Q: The target is a bacterial transcriptional regulator of the PadR family, and the binder is a 76-residue minibinder.

Target: MTPLPPSPPSDVLRGTLDLLVLKTLTLEPMHGWGISQRIQQFSEGVLDVNQGSLYPALQRLEQKGWIDSRWHTTENNRRAKYYSLTAAGRRALGAETDSWRRYVAAVDMILRIV

Starting binder: SRRRRVRRLVRRNRRLFRRSFREAQRIAREVGVTDEDDFKDIFLILLSKYFSDEEVMDVNSYREDVVREIRRDLRR

The two are predicted to dock like this:
Amino acid sequence: MTPLPPSPPSDVLRGTLDLLVLKTLTLEPMHGWGISQRIQQFSEGVLDVNQGSLYPALQRLEQKGWIDSRWHTTENNRRAKYYSLTAAGRRALGAETDSWRRYVAAVDMILRIV
Amino acid sequence: SRRRRVRRLVRRNRRLFRRSFREAQRIAREVGVTDEDDFKDIFLILLSKYFSDEEVMDVNSYREDVVREIRRDLRR
Repeated sequence: MTPLPPSPPSDVLRGTLDLLVLKTLTLEPMHGWGISQRIQQFSEGVLDVNQGSLYPALQRLEQKGWIDSRWHTTENNRRAKYYSLTAAGRRALGAETDSWRRYVAAVDMILRIV
Repeated sequence: SRRRRVRRLVRRNRRLFRRSFREAQRIAREVGVTDEDDFKDIFLILLSKYFSDEEVMDVNSYREDVVREIRRDLRR
């Protein structure tokens, strides 16, 4: 039995949400509820994103410097907080995506054998 | 008008607005959020579970009034 790659961290669901947020923000800067809606749309019934976990994820990513936020005036002179991917966030997304792909490829290889 | 649509939306869905508001309070306490504008952002994110992007955008346009109304309602 060949050892599998190291298991994802104990908070895999949390880390997965972080990656989805970063990926969503590659499209454009976005307010929090827009990020929520976009992840739900992209998941198309595969992933059930917990909206209650989204703001904590945004805070973690901002604390790491991978995203930043700014208040913008929207239509009707109301403010909305917009989140943007930073250069560090783009690099982290690239690295984490590569790691994820290697992990998935390894798992898929094993599943095909058995 | 948009304002009238938002008032109707809140009235018809008071339970969901109250639920989302209480959940936002819990998350804010757990994370340590004290800024009122950040709290409102959490609230809107939670509303997106139940309402379309357009509906949440409408609520955001009048979020001060909506938050004030729900906060007052919860004190009863």

What is the site like?

A: The target's helices present Trp33, Gln37, Gln51 and Tyr55, while its strands add Trp71 and the basic Arg78, Arg79 and Lys81. All structures here, and all verdicts on binding, are computed rather than measured. Each mutant is made from, and compared with, the best binder so far, the incumbent.

Q: Evaluate the effect of D37N with D41T on affinity.

A: Predicted affinity decreases sharply, so the start remains the incumbent. Binder Asp37 pairs with target Arg79 and rests on Trp71, while binder Asp41 hydrogen-bonds to target Tyr83. The mutant cannot be placed reliably, perhaps because it loses negative charge facing a basic surface.

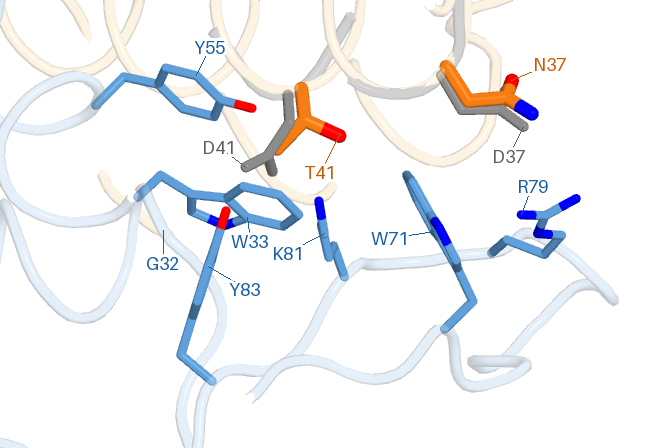
D37N and D41T, overlaid on the incumbent's pose near target Trp71, Arg79 and Tyr83, with old side chains gray, new ones orange and target residues blue. Throughout, dashed lines are the polar contacts of just the one model drawn; some don't hold up in repeat predictions, and the text doesn't count them.

Q: How does S61E look for binding?

A: Unremarkable, with predicted binding about unchanged, and it is not kept. In binder helix 3, a backbone hydrogen bond to target Arg78 becomes a salt bridge. Binder Ser48 loses its backbone bond to target Gln37, which may cancel any gain.

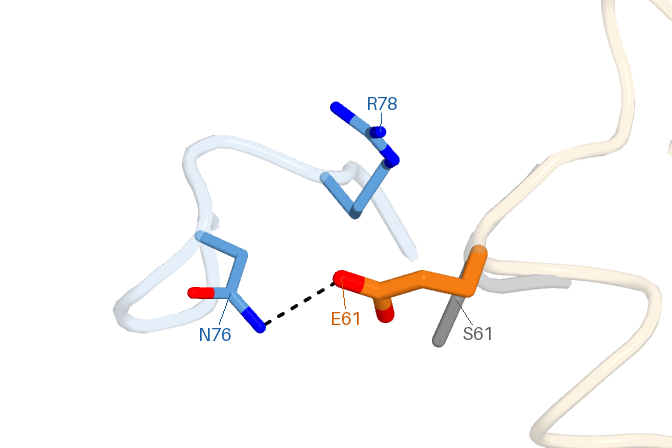
S61E beside target Asn76 and Arg78.

Q: Rate V31E, V56I and N60F as a combined modification.

A: Very harmful, the predictions say, so the incumbent stays. Binder Val31 lies against target Pro56, and binder Val56 and Asn60 against target Trp33. The mutant has no dependable pose, and the blame cannot be divided.

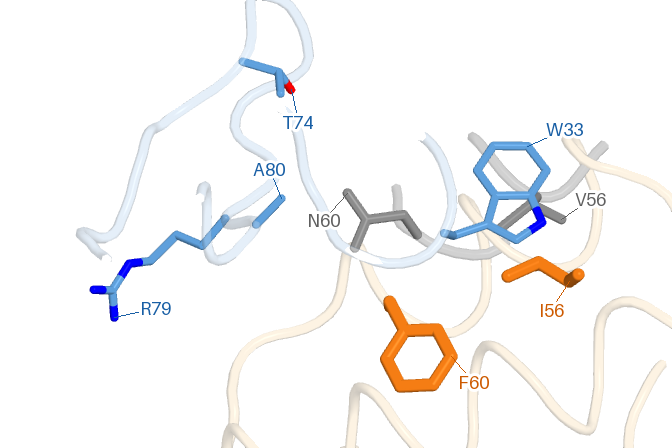
V56I and N60F near target Trp33 and Thr74.

Q: Would you expect D38E to loosen the binder's hold?

A: No, it tightens the modelled hold and is carried forward. Binder Glu38, in helix 2, keeps the salt bridge to target Lys81, and now lies against Tyr55 and Trp71, hydrogen-bonding to the tyrosine. The extra methylene probably supplies the reach. Binder Asp41 also shifts its hydrogen bond from target Tyr83 to the Lys81 backbone.

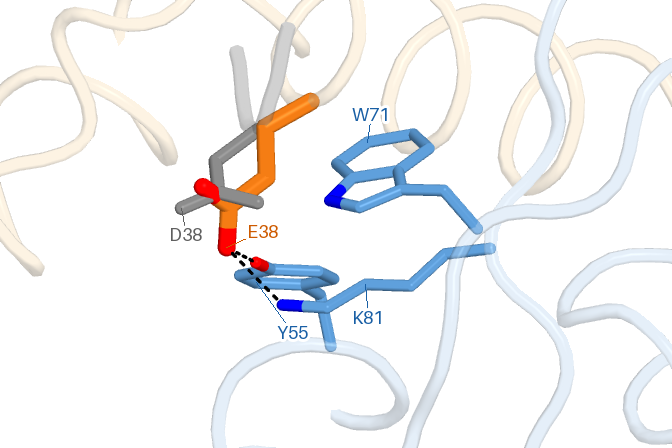
D38E among target Tyr55, Trp71 and Lys81.

Q: Evaluate the effect of I45T, K49E and N60Y.

A: Computed affinity decreases greatly, and the edits are dropped. Binder Ile45 sits against target Gly32, Leu54 and Tyr55, while binder Lys49 and Asn60 meet target Gln51 and Trp33, respectively. No convincing complex emerges. Polar threonine may suit that largely nonpolar patch badly, though its effect is not isolated.

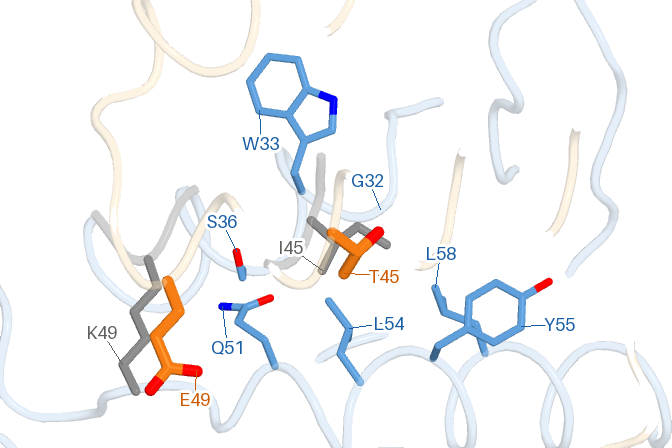
I45T and K49E near target Gly32, Gln51, Leu54 and Tyr55.

Q: How do I42T, I45V and K49T look?

A: Very poor; predicted binding deteriorates badly, and the incumbent stands. All shorten helix 2 side chains that touch the target, including binder Ile42 on target Tyr55. Lost packing is a plausible cause, but the mutant's placement is too uncertain to show it.

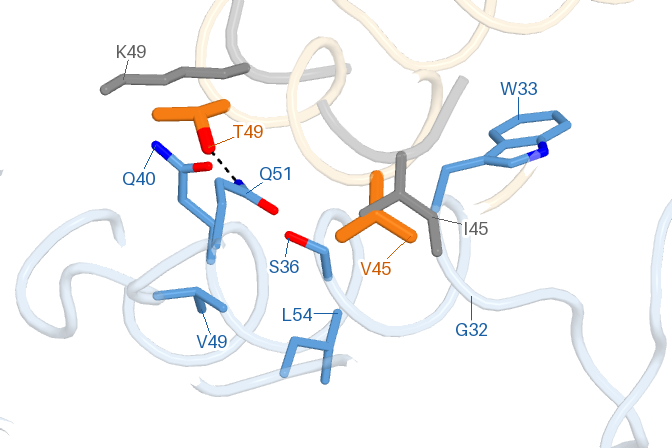
I45V and K49T near target Gly32, Gln51 and Leu54.

Q: Rate D37E as a modification.

A: Harmful, by prediction, and not kept. Binder Glu37 still rests on target Trp71 but loses the salt bridge to Arg79. The charge is the same, so the longer side chain presumably positions it less well.

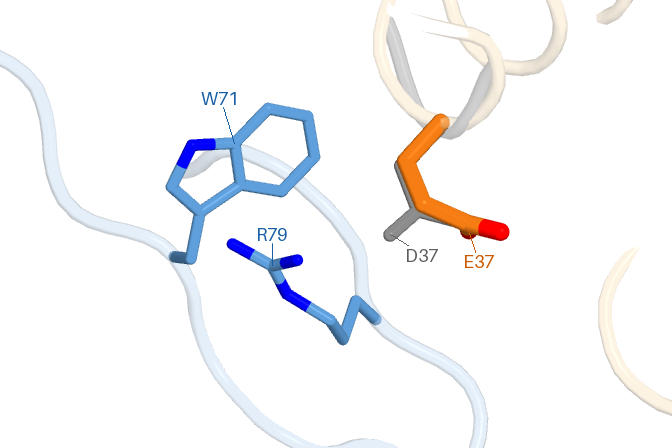
D37E beside target Trp71 and Arg79.

Q: Would you expect I45H to loosen the hold?

A: Yes, the predicted hold loosens greatly, so isoleucine stays. Its fit against target Gly32, Leu54 and Tyr55 gives way to an uncertain pose. This edit isolates binder position 45, and suggests that a polar ring cannot replace a branched hydrocarbon there.

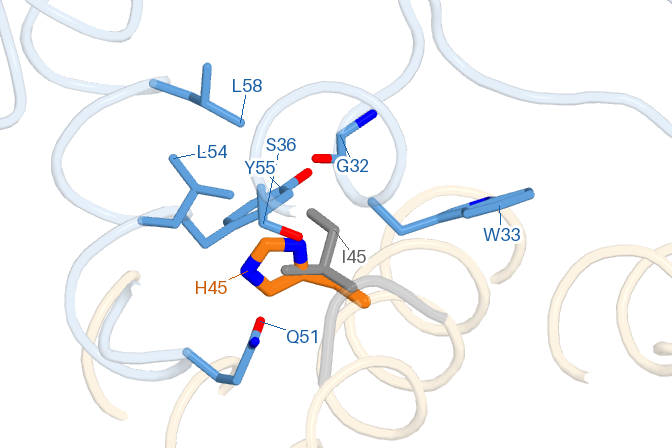
I45H amid target Gly32, Trp33, Leu54 and Tyr55.

Q: Evaluate the effect of L46M with D53H.

A: Predicted affinity increases, making this mutant the incumbent. Binder Met46 keeps leucine's contact with target Gln51 and extends to Gly52. In helix 3, binder His53 hydrogen-bonds to target Gln37, which aspartate only leaned on. Either edit might account for the gain, which comes despite binder Arg2 losing its salt bridge to target Glu75.

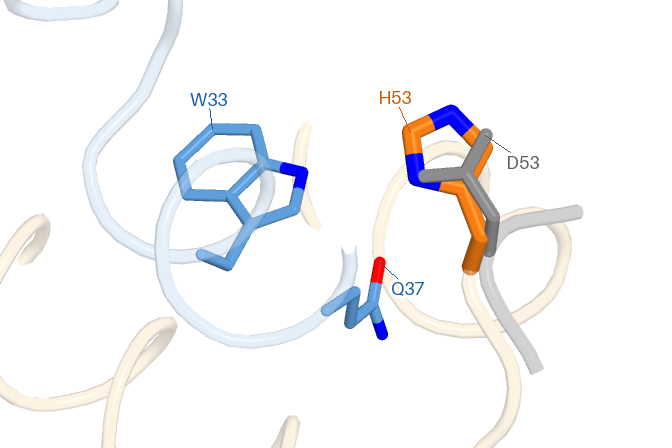
D53H beside target Trp33 and Gln37.

Q: How do V31N, H53Y and Y62Q look?

A: Promising: modelled binding improves, and all are carried forward. Binder Tyr53 gives up the hydrogen bond but spreads across target His31, Trp33, Gly34 and Gln37. Binder Asn31, in helix 1, keeps target Tyr55 while losing Pro56 and Gln59. Binder Gln62 grazes target Arg78, where tyrosine had no lasting partner. The broader ring at 53 may help, but its share is unknown.

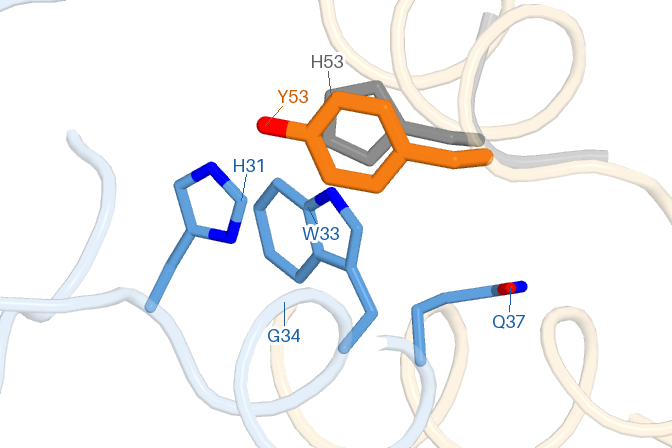
H53Y with target His31, Trp33, Gly34 and Gln37.

Q: Rate I27S, V33I and D37E together.

A: Strongly harmful in the predictions, so none is kept. Binder Ile27 covers target Gly52 and Tyr55, whereas serine only brushes Gly52. Binder positions 33 and 37 keep target Tyr55 and Trp71, respectively, but other contacts vanish, including binder Asn31 on target Tyr55. Thinner packing along helix 1 may contribute.

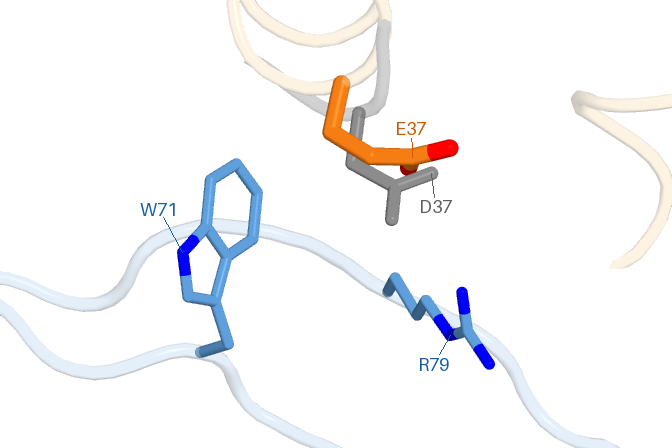
D37E near target Trp71 and Arg79.

Q: Would you expect Y53H, Q62Y and R63A to loosen the hold?

A: No, the computed hold tightens, and this becomes the incumbent. Binder His53 trades broad packing for its earlier bond to target Gln37, and binder Tyr62 skims target Asn76. Binder Ala63 loses arginine's bond to the target Arg79 backbone. Elsewhere, binder Asp41 loses some packing, but Asp35 and Asp37 gain salt bridges to target Arg79 and Arg78, respectively. Removing a positive charge near these arginines might help, although R63A is not tested alone.

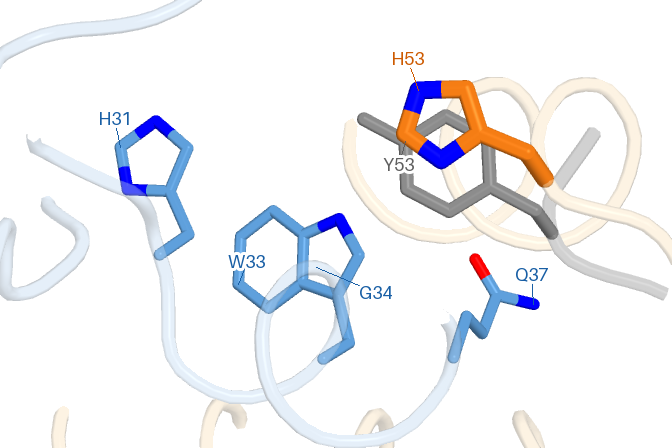
Y53H with target His31, Trp33, Gly34 and Gln37.

Q: Evaluate the effect of I27M, H53M and N60D.

A: Predicted affinity decreases steeply, and the incumbent stays. Binder Met27 adds contact with target Pro56, and binder Met53 still engages target Gln37. Binder Asp60 forms a salt bridge with target Arg78 but gives up asparagine's contact with Trp33 and hydrogen bonds to Thr74 and Arg78. That trade may be costly, as may binder Ile45 leaving target Leu54.

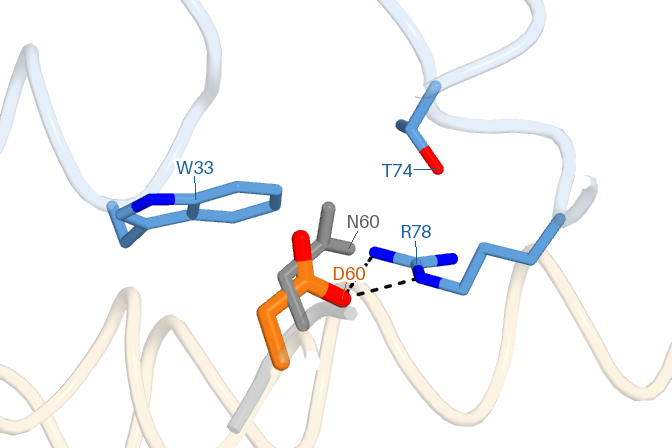
N60D among target Trp33, Thr74 and Arg78.

Q: How does D41Q look for binding?

A: Poor; modelled binding deteriorates, so aspartate stays. Binder Gln41 keeps the bond to the target Lys81 backbone and reaches Trp71, but cannot form the salt bridge to Arg78. Binder Asp35 and Asp37 also lose salt bridges, suggesting that these acids work as a network.

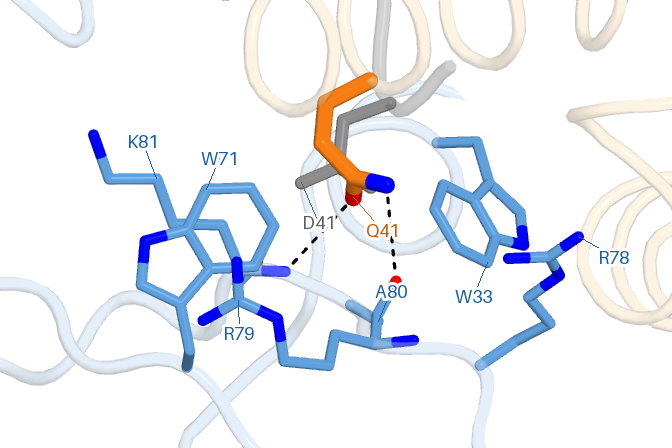
D41Q near target Trp71, Arg78, Ala80 and Lys81.

Q: Rate N31F, S61E and Y62A together.

A: Harmful, as computed, and all are dropped. Binder Phe31 adds target Pro56, binder Glu61 exchanges target Glu75 for Thr74, and binder Ala62 makes a backbone bond to target Arg78. However, binder Arg2, Asp35 and Asp37 lose salt bridges, which may outweigh the additions.

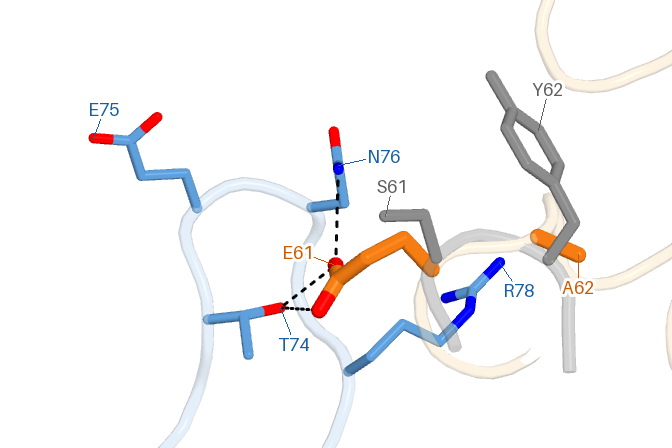
S61E and Y62A beside target Thr74, Glu75, Asn76 and Arg78.

Q: Would you expect F51T with S52K to loosen the hold?

A: No, the predicted hold is essentially unchanged, and the incumbent stays. In this binder loop, position 51 bonds to target Gln37 through its backbone, and position 52 only grazes it, before and after. That probably explains why these side chains matter little.

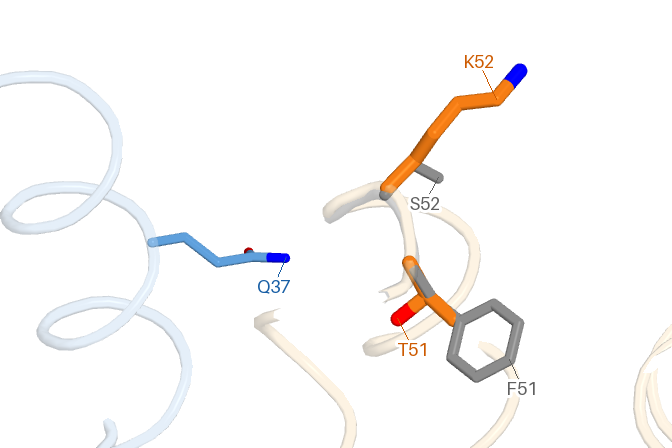
F51T and S52K beside target Gln37.

Q: Which design is best overall?

A: The one carrying V31N, D38E, L46M, D53H and R63A. Its predicted binding is far better than the start's, and its interface is modelled with confidence.

Final binder: SRRRRVRRLVRRNRRLFRRSFREAQRIARENGVTDEDEFKDIFLIMLSKYFSHEEVMDVNSYAEDVVREIRRDLRR

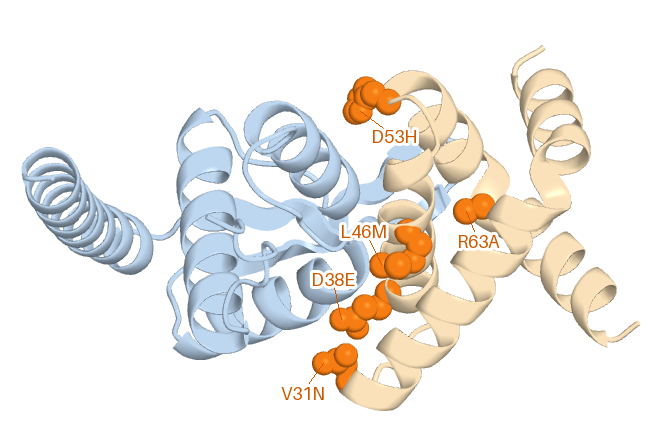
The final complex, with the target pale blue, the binder pale orange and side chains that differ from the start as orange spheres.

Q: What does this target want from a binder?

A: The predictions favor a nonpolar face beside an acidic cluster. Binder Ile45 anchors that face against target Gly32, Trp33 and Leu54. Binder Ile27, Val33 and Ile42 surround target Tyr55, while binder Leu44, Val56 and Met57 cover target Trp33. Opposite the target's basic strands, acid length matters: aspartate is favored at binder 37 and glutamate at 38, with aspartate also preferred over glutamine at 41.

Binder Ser48, His53 and Asn60 supply hydrogen bonds. Binder Asn31, Met46, His53 and Ala63 are supported only as parts of combinations. The predictions argue against histidine at 45, shrinking the nonpolar face or neutralizing the acids, and every combination replacing binder Asn60 fares badly. A new contact seems worth having mainly when the existing network survives it.